# Editing a minibinder against ribonuclease VapC

The target is ribonuclease VapC from Actinomycetes.

Target sequence: MTYLLDTNVISELRKSSRVANPSVRAWVAARRPSELYLSVITVMEIEIGIGRVERRDSVQGKRLRSWLEDEVLDVFAGRILDLDLASARRAAQSHVPDPRPERDTMIAATASEHGMTVVTRNTKDFSQLGVPTIDPWTS

Starting binder sequence: MKKNKKKLKQIYSMLVFYYRLMEDAPKPILDYYKELVEKAKEIYENGGDPEALEELLEEVEKEYDKIKENQ

This is the structural model for those sequences.
């Protein structure tokens, strides 16, 4: 079983073990590292957030940049999935008849194309996108 | 070679990430993984073969699975 981690899961894991939600930590710890993946869209969301912080607080921005560069990208090297043509076409189908948040559709389509479960606190965001979801805060 | 050092850093970072997730494990298990991380650090700092670190990561995953199955 392989899992595609949403931004809120990765953000929780950045926190110290004293602060991080214990259910999330336990859930991730029960998976083999080789089963955990990110979408390139999740990396983009992290980059956007870091860029916003860097504009208003350079010290905190540098800390977050170091976390991305020295931890996230290294830990998930080889397991960050691109948005390929098949995934992009699947994501587009989710916008008809009703427009959806674009990032969620791209993440869901990536998970579907790879047979993965989306791991997120916000399972409602994915409920109509046809992918399995797990909420590690309540599992 | 820069390519080897980058690959060593990635594998070492994975082992450290995995060890951190195990902070609440029983002490003999925690001590075992701490020893593996220290071996990995030595290989990484001395520019060793990435395959040696990959073997350590595989060992961690196997032992971790055994411990989880017994709990």
């Amino acid at each position: 079983m392989t899992y595609l981690l949403d931004t809120n899961v990765i953000s929780e894991l950045r926190k110290s073990s004293r602060v991080a939600n214990p259910s999330v930590r336990a859930w991730v710890a029960a998976r083999r590292p080789s089963e955990l993946y990110l979408s390139v869209i999740t990396v983009m969301e992290i980059e956007i957030g870091i860029g916003r912080v860097e504009r208003r607080d350079s010290v905190q921005g540098k800390r977050l940049r170091s976390w991305l560069e020295d931890e996230v990208l290294d830990v998930f090297a080889g397991r960050i999935l691109d948005l390929d043509l098949a995934s992009a076409r699947r994501a587009a189908q989710s916008h008809v008849p009703d427009p959806r948040p674009e990032r969620d559709t791209m993440i869901a389509a990536t998970a579907s194309e790879h047979g993965m479960t989306v791991v997120t606190r916000n399972t409602k965001d994915f409920s109509q996108l046809g992918v399995p979801t797990i909420d590690p805060w309540t599992s | 070679m820069k390519k080897n050092k980058k690959k060593l850093k990635q594998i070492y970072s994975m082992l450290v990430f995995y060890y951190r997730l195990m902070e609440d494990a029983p002490k003999p298990i925690l001590d075992y993984y701490k020893e593996l991380v220290e071996k990995a650090k030595e290989i990484y700092e001395n520019g060793g073969d990435p395959e040696a670190l990959e073997e350590l990561l595989e060992e961690v995953e196997k032992e971790y699975d055994k411990i989880k199955e017994n709990q």

All structures and changes in binding described here are computed, not measured.

## 1. K9N/Q10R

Following K9N/Q10R, the binder is predicted to bind more weakly. In the starting design, helix 1 uses K9 to form salt bridges with target D70 and D74, while Q10 lies against target D74 and A77. The variant has no reliable pose, so its contacts are unknown. Asparagine is short and neutral and probably cannot replace lysine at this acidic patch, though either edit could be responsible. Neither is kept.

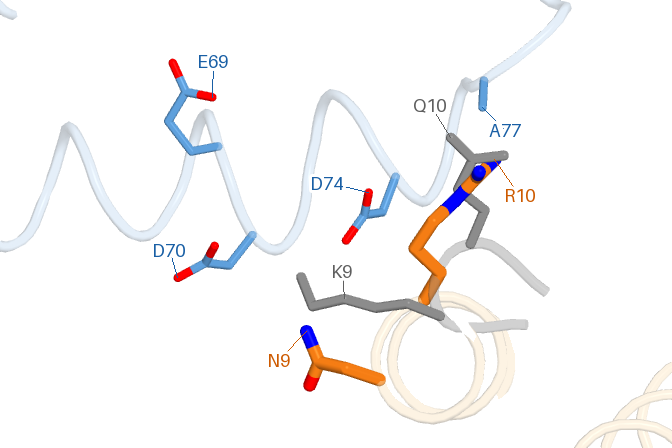
K9N/Q10R near target E69, D70, D74 and A77, with old side chains in gray, new ones in orange and target residues in blue. Only one of the repeated predictions is pictured each time, with dashes for its possible hydrogen bonds; the discussion ignores those that don't recur across predictions.

## 2. Y18D

Against the best design so far, still the starting sequence, Y18D is predicted to make a much poorer binder. The Y18 ring on helix 1 rests on target P33, and with aspartate the complex cannot be modelled with confidence. A short, charged side chain plausibly leaves the proline uncovered and is costly to pull out of water. Y18 stays.

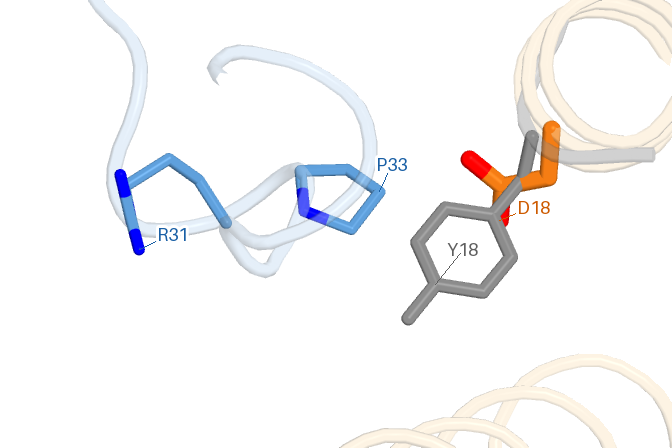
Y18D with target R31 and P33.

## 3. D24P/E61D

D24P/E61D likely binds on a par with the best design so far. Proline in the binder's loop gives up the salt bridge from D24 to target R25, while D61 on helix 3 still touches target P33. Elsewhere, binder F17 gains contact with target L13 and V28, and binder Y18 with target A29. The salt bridge may be dispensable, or the added packing may offset its loss. The pair is not carried forward.

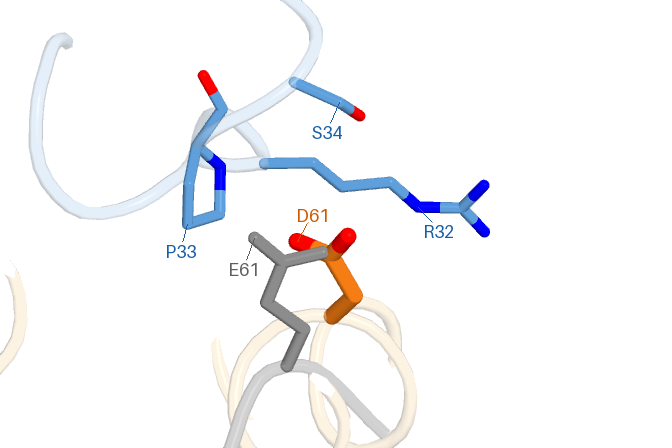
E61D with target R32, P33 and S34.

## 4. S13L/K68L

The S13L/K68L variant underperforms the best design so far in predicted binding. Binder S13 on helix 1 only grazes target D70, D74 and V75, and K68 on helix 3 lies against target A30. No dependable pose emerges after the edits. Leucine might crowd the acidic patch at position 13 or suit position 68 less well than a long, polar side chain, but the two effects cannot be separated. Both edits are dropped.

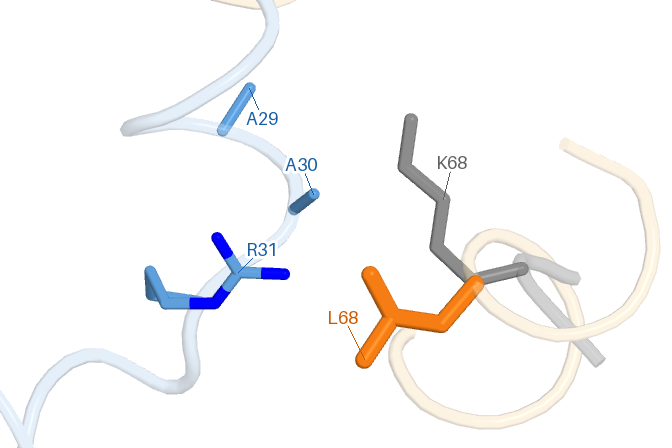
K68L with target A29, A30 and R31.

## 5. K68R

Taken on its own, K68R appears to favor binding in the prediction. The arginine keeps the contact with target A30 and extends it to R31, while binder Q10 loses touch with target A77. The broader guanidinium group may cover more surface, apparently enough to outweigh its closeness to the like charge of target R32. This variant becomes the best design so far.

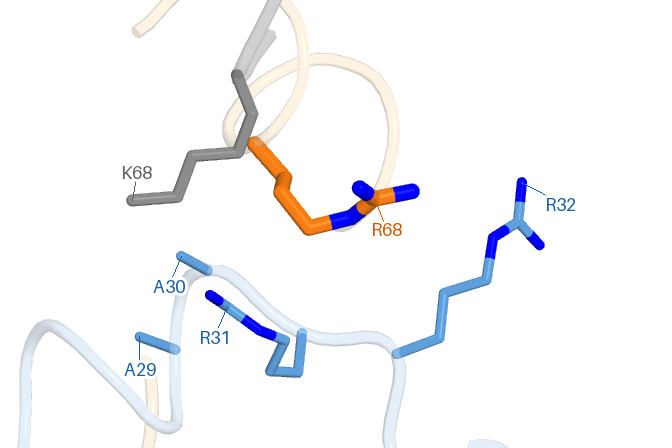
K68R with target A29, A30, R31 and R32.

## 6. Y18I/E23G

The Y18I/E23G form of the binder is expected to grip the target far less tightly. It replaces the ring that covers target P33 and removes the loop side chain that hydrogen-bonds to target S17. The resulting pose is too uncertain to interpret. Isoleucine is hydrophobic but lacks tyrosine's reach, and glycine may loosen the loop, so either could contribute. Neither is kept.

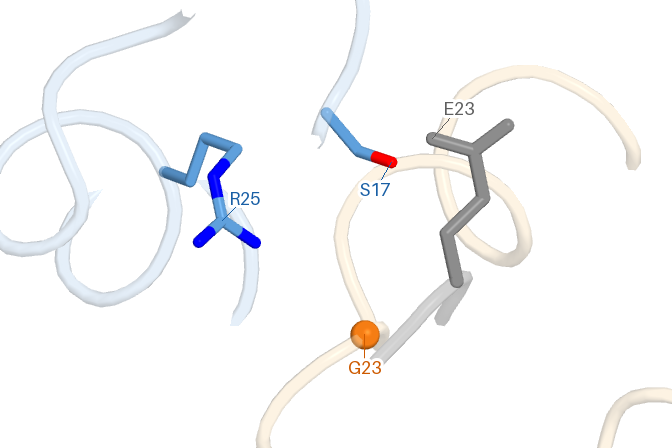
E23G with target S17 and R25.

## 7. R20K

Following R20K, the binder is predicted to bind about as strongly as before. Lysine at this helix 1 position preserves the salt bridge to target E71, the hydrogen bonds to the backbone of target L13 and R14, and the main-chain bond to target R25. Only the bond to the backbone of target K15 goes. Either long, positive side chain seems adequate, and R20 stays.

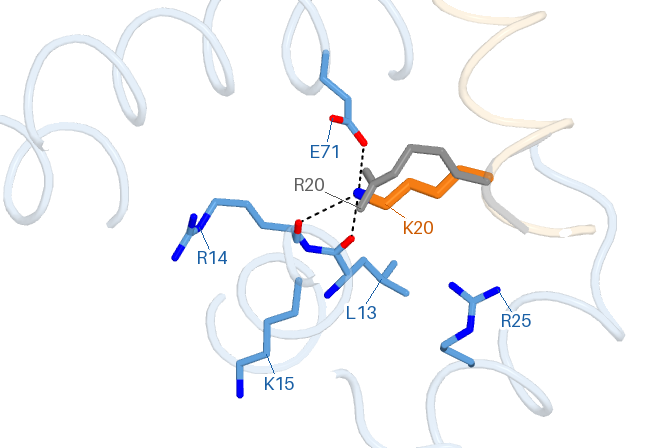
R20K with target L13, R14, K15, R25 and E71.

## 8. Y18R

Compared with the best design so far, Y18R leaves predicted binding essentially unchanged. Arginine trades the contact with target P33 for packing on target A29 and hydrogen bonds to the backbone of A29 and R31. Binder Q10 and L21 gain contacts, while binder K9 and S13 lose some around target E69 and D70. Position 18 apparently accepts a charged residue that is long and can donate hydrogen bonds, which aspartate cannot. Y18 is retained.

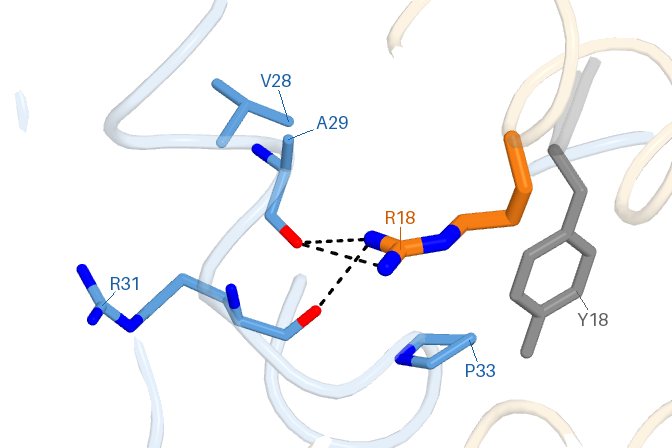
Y18R with target V28, A29, R31 and P33.

## 9. L8K/Y64F/D65E

L8K/Y64F/D65E is likely a tighter binder than the best design so far, according to the prediction. On helix 3, Y64 hydrogen-bonds to the backbone of target A29 and R31 and touches A29 and P33. F64 gives up those bonds but lies along the whole target stretch from A29 to P33. Binder E65 keeps the salt bridge to target R32, and position 8 on helix 1 has no lasting contact in either form.

Binder F17 also gains packing on target L13 and V28, and Q10 on target A77, while binder K9 and S13 lose contacts around target E69 and D70. Losing the hydroxyl may let the ring at position 64 settle closer, but no variant isolates that edit. All three are carried forward.

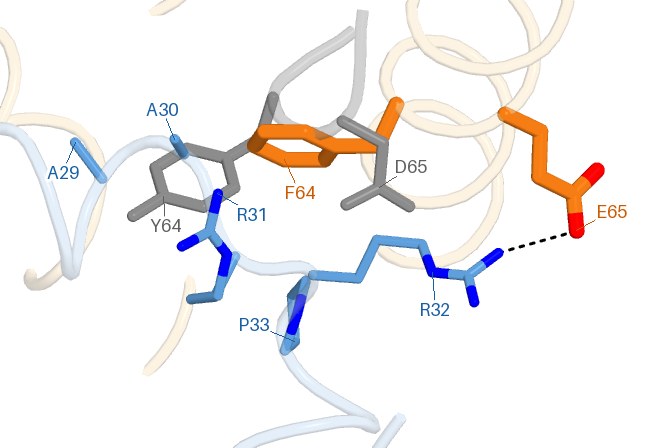
Y64F/D65E with target A29, A30, R31, R32 and P33, the old binder superimposed on the new pose.

## 10. S13A/M14L

In modelled binding, the S13A/M14L variant outperforms the best design so far. Where binder S13 only brushed the target, A13 sits against target D74. Binder L14 keeps methionine's contact with target P33 but not with V75. Alanine favors a helix more than serine does, and leucine is less flexible than methionine, so a better-ordered helix 1 is one possible explanation. The credit belongs to the pair, and both are kept.

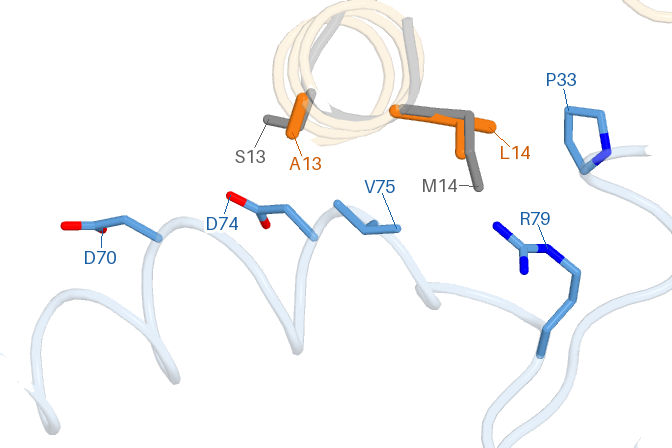
S13A/M14L with target P33, D70, D74, V75 and R79.

## 11. E61Y

As a single edit, E61Y is predicted to disfavor binding strongly. By now binder E61 fits against target R32 and P33 and hydrogen-bonds to both the side chain and backbone of target S34. Tyrosine retains only the contact with R32. The pose also shifts: binder V60 leaves target P33 and binder K9 loses its salt bridge to target D70, although binder Q10 and F17 find new contacts. The bulky ring probably cannot fit where the carboxylate does. E61 stays.

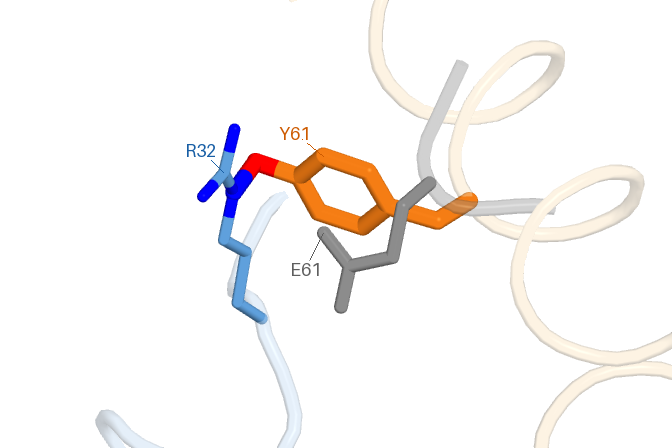
E61Y with target R32, the old binder superimposed on the new pose.

## 12. D49E

The D49E form of the binder is predicted to hold the target more tightly. Position 49 lies in a binder loop, and neither aspartate nor glutamate makes a persistent contact with the target. The contacts do not explain this gain. The variant becomes the best design so far.

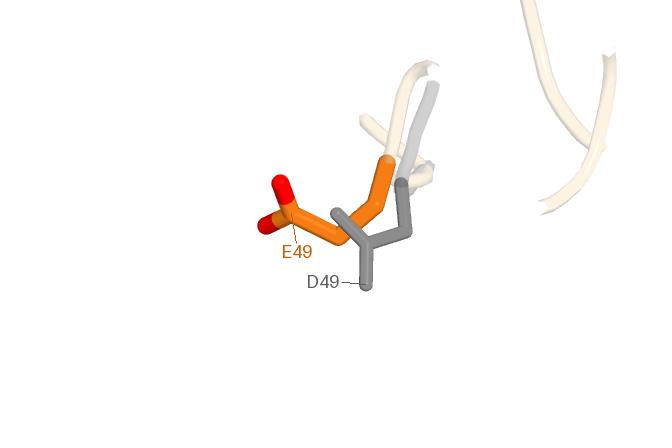
D49E, with no target residue near enough to be drawn.

## 13. M1N/Y18R

With M1N/Y18R, computed binding is about as strong as before. The binder's first residue has no stable contact either way. Y18 now hydrogen-bonds to the backbone of target R31 as well as covering P33. R18 keeps both interactions, adds backbone bonds to target V28 and A29, and packs on A29. However, binder F17 loses target L13 and V28, and binder F64 loses P33. As in variant 8, arginine's added hydrogen bonds bring no net benefit, here perhaps because neighboring packing suffers. Neither edit is kept.

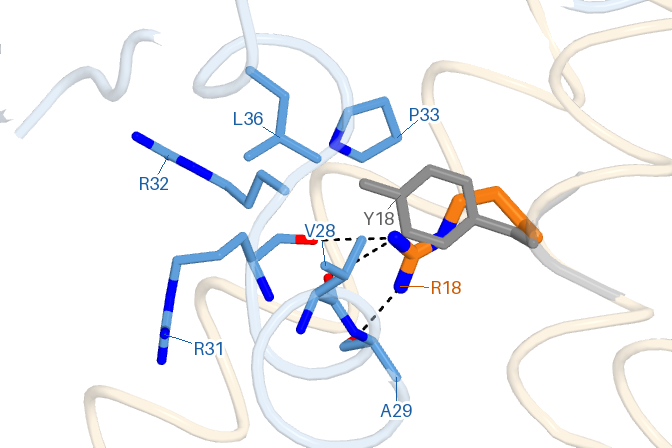
Y18R with target V28, A29, R31, R32, P33 and L36.

## 14. R20K

Against the best design so far, R20K again leaves predicted binding about the same. In this pose, binder position 20 holds only a main-chain hydrogen bond to target R25, which lysine makes just as arginine does. The earlier salt bridge to target E71 is absent with both, suggesting that it is not essential. R20 remains.

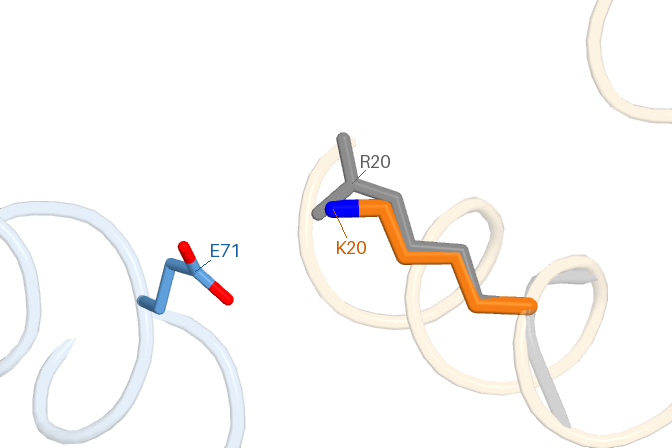
R20K with target E71.

## 15. E61R

E61R is expected to bind far more loosely than the best design so far. Binder E61 now forms a salt bridge with target R32 alongside its hydrogen bonds to S34 and its packing on R32, P33 and S34. Arginine still touches R32 but brings a like charge to it and loses the rest. Binder Q10 and M22 also lose packing, despite new hydrogen bonds from Q10 and R20 to the target backbone. Repulsion probably contributes, but neutral tyrosine also fares badly, so losing the well-fitted carboxylate is the likelier common cause. The edit is discarded.

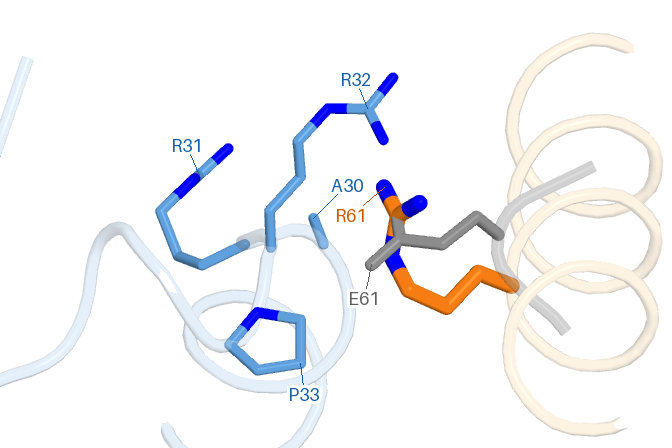
E61R with target A30, R31, R32 and P33, the old binder superimposed on the new pose.

## 16. L21K/E61K

The predicted binding of L21K/E61K falls far below that of the best design so far. Binder L21 on helix 1 covers the nonpolar target residues V28 and A29, and binder E61 engages target R32 through S34. No credible pose is obtained with the lysines. One plausibly puts a charge on a hydrophobic patch, while the other reverses the charge facing R32. The other results at position 61 suggest that E61K could be enough to explain the loss, leaving the cost of L21K unknown. Neither is kept.

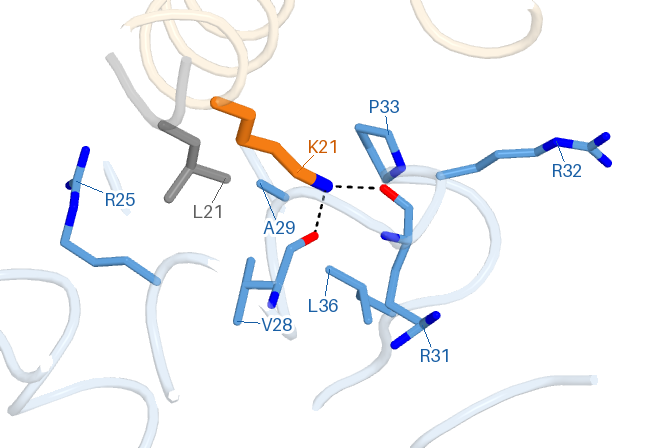
L21K with target R25, V28, A29, R31, R32, P33 and L36.

## The resulting design

The best design overall is variant 12, which carries L8K/S13A/M14L/D49E/Y64F/D65E/K68R. It is predicted to bind far better than the starting design, and its interface is modelled with confidence.

Final binder sequence: MKKNKKKKKQIYALLVFYYRLMEDAPKPILDYYKELVEKAKEIYENGGEPEALEELLEEVEKEFEKIRENQ

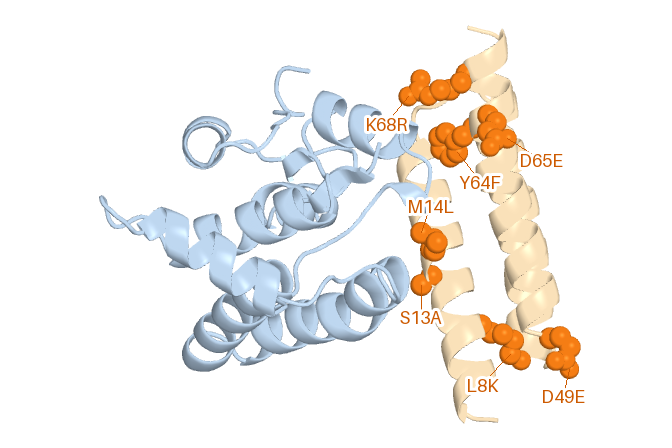
The whole final complex, with the target in pale blue, the binder in pale orange and side chains that differ from the start as orange spheres.

## What this target wants from a binder

The predictions favor nonpolar cover over the target surface from V28 to P33. Binder L14, Y18, L57, V60 and F64 surround target P33, binder L21 and M22 cover target A29, and binder F17 spans target L13, V28 and V75. Several of these roles rest on the modelled contacts alone. Position 18 does best with a long side chain that can both pack and donate a hydrogen bond, with tyrosine and arginine on a par.

Around that core, the predictions favor complementary charges. The clearest case is an acid at binder position 61, facing target R32 and S34, although aspartate is tested only in an early, paired edit. Binder E65 also pairs with target R32, and binder K9 with target D70 and D74. Arginine is preferred to lysine at binder position 68, whereas either serves at position 20. The favored combinations include a small residue at binder position 13 and retain E23 against target S17.

The predictions argue most clearly against aspartate at binder position 18 and against bulky or positive residues at 61. K9N/Q10R, S13L/K68L, Y18I/E23G and L21K/E61K are also disfavored, though only as pairs. Extra hydrogen bonds alone are no guarantee of better predicted binding, particularly when they come at the expense of nonpolar packing.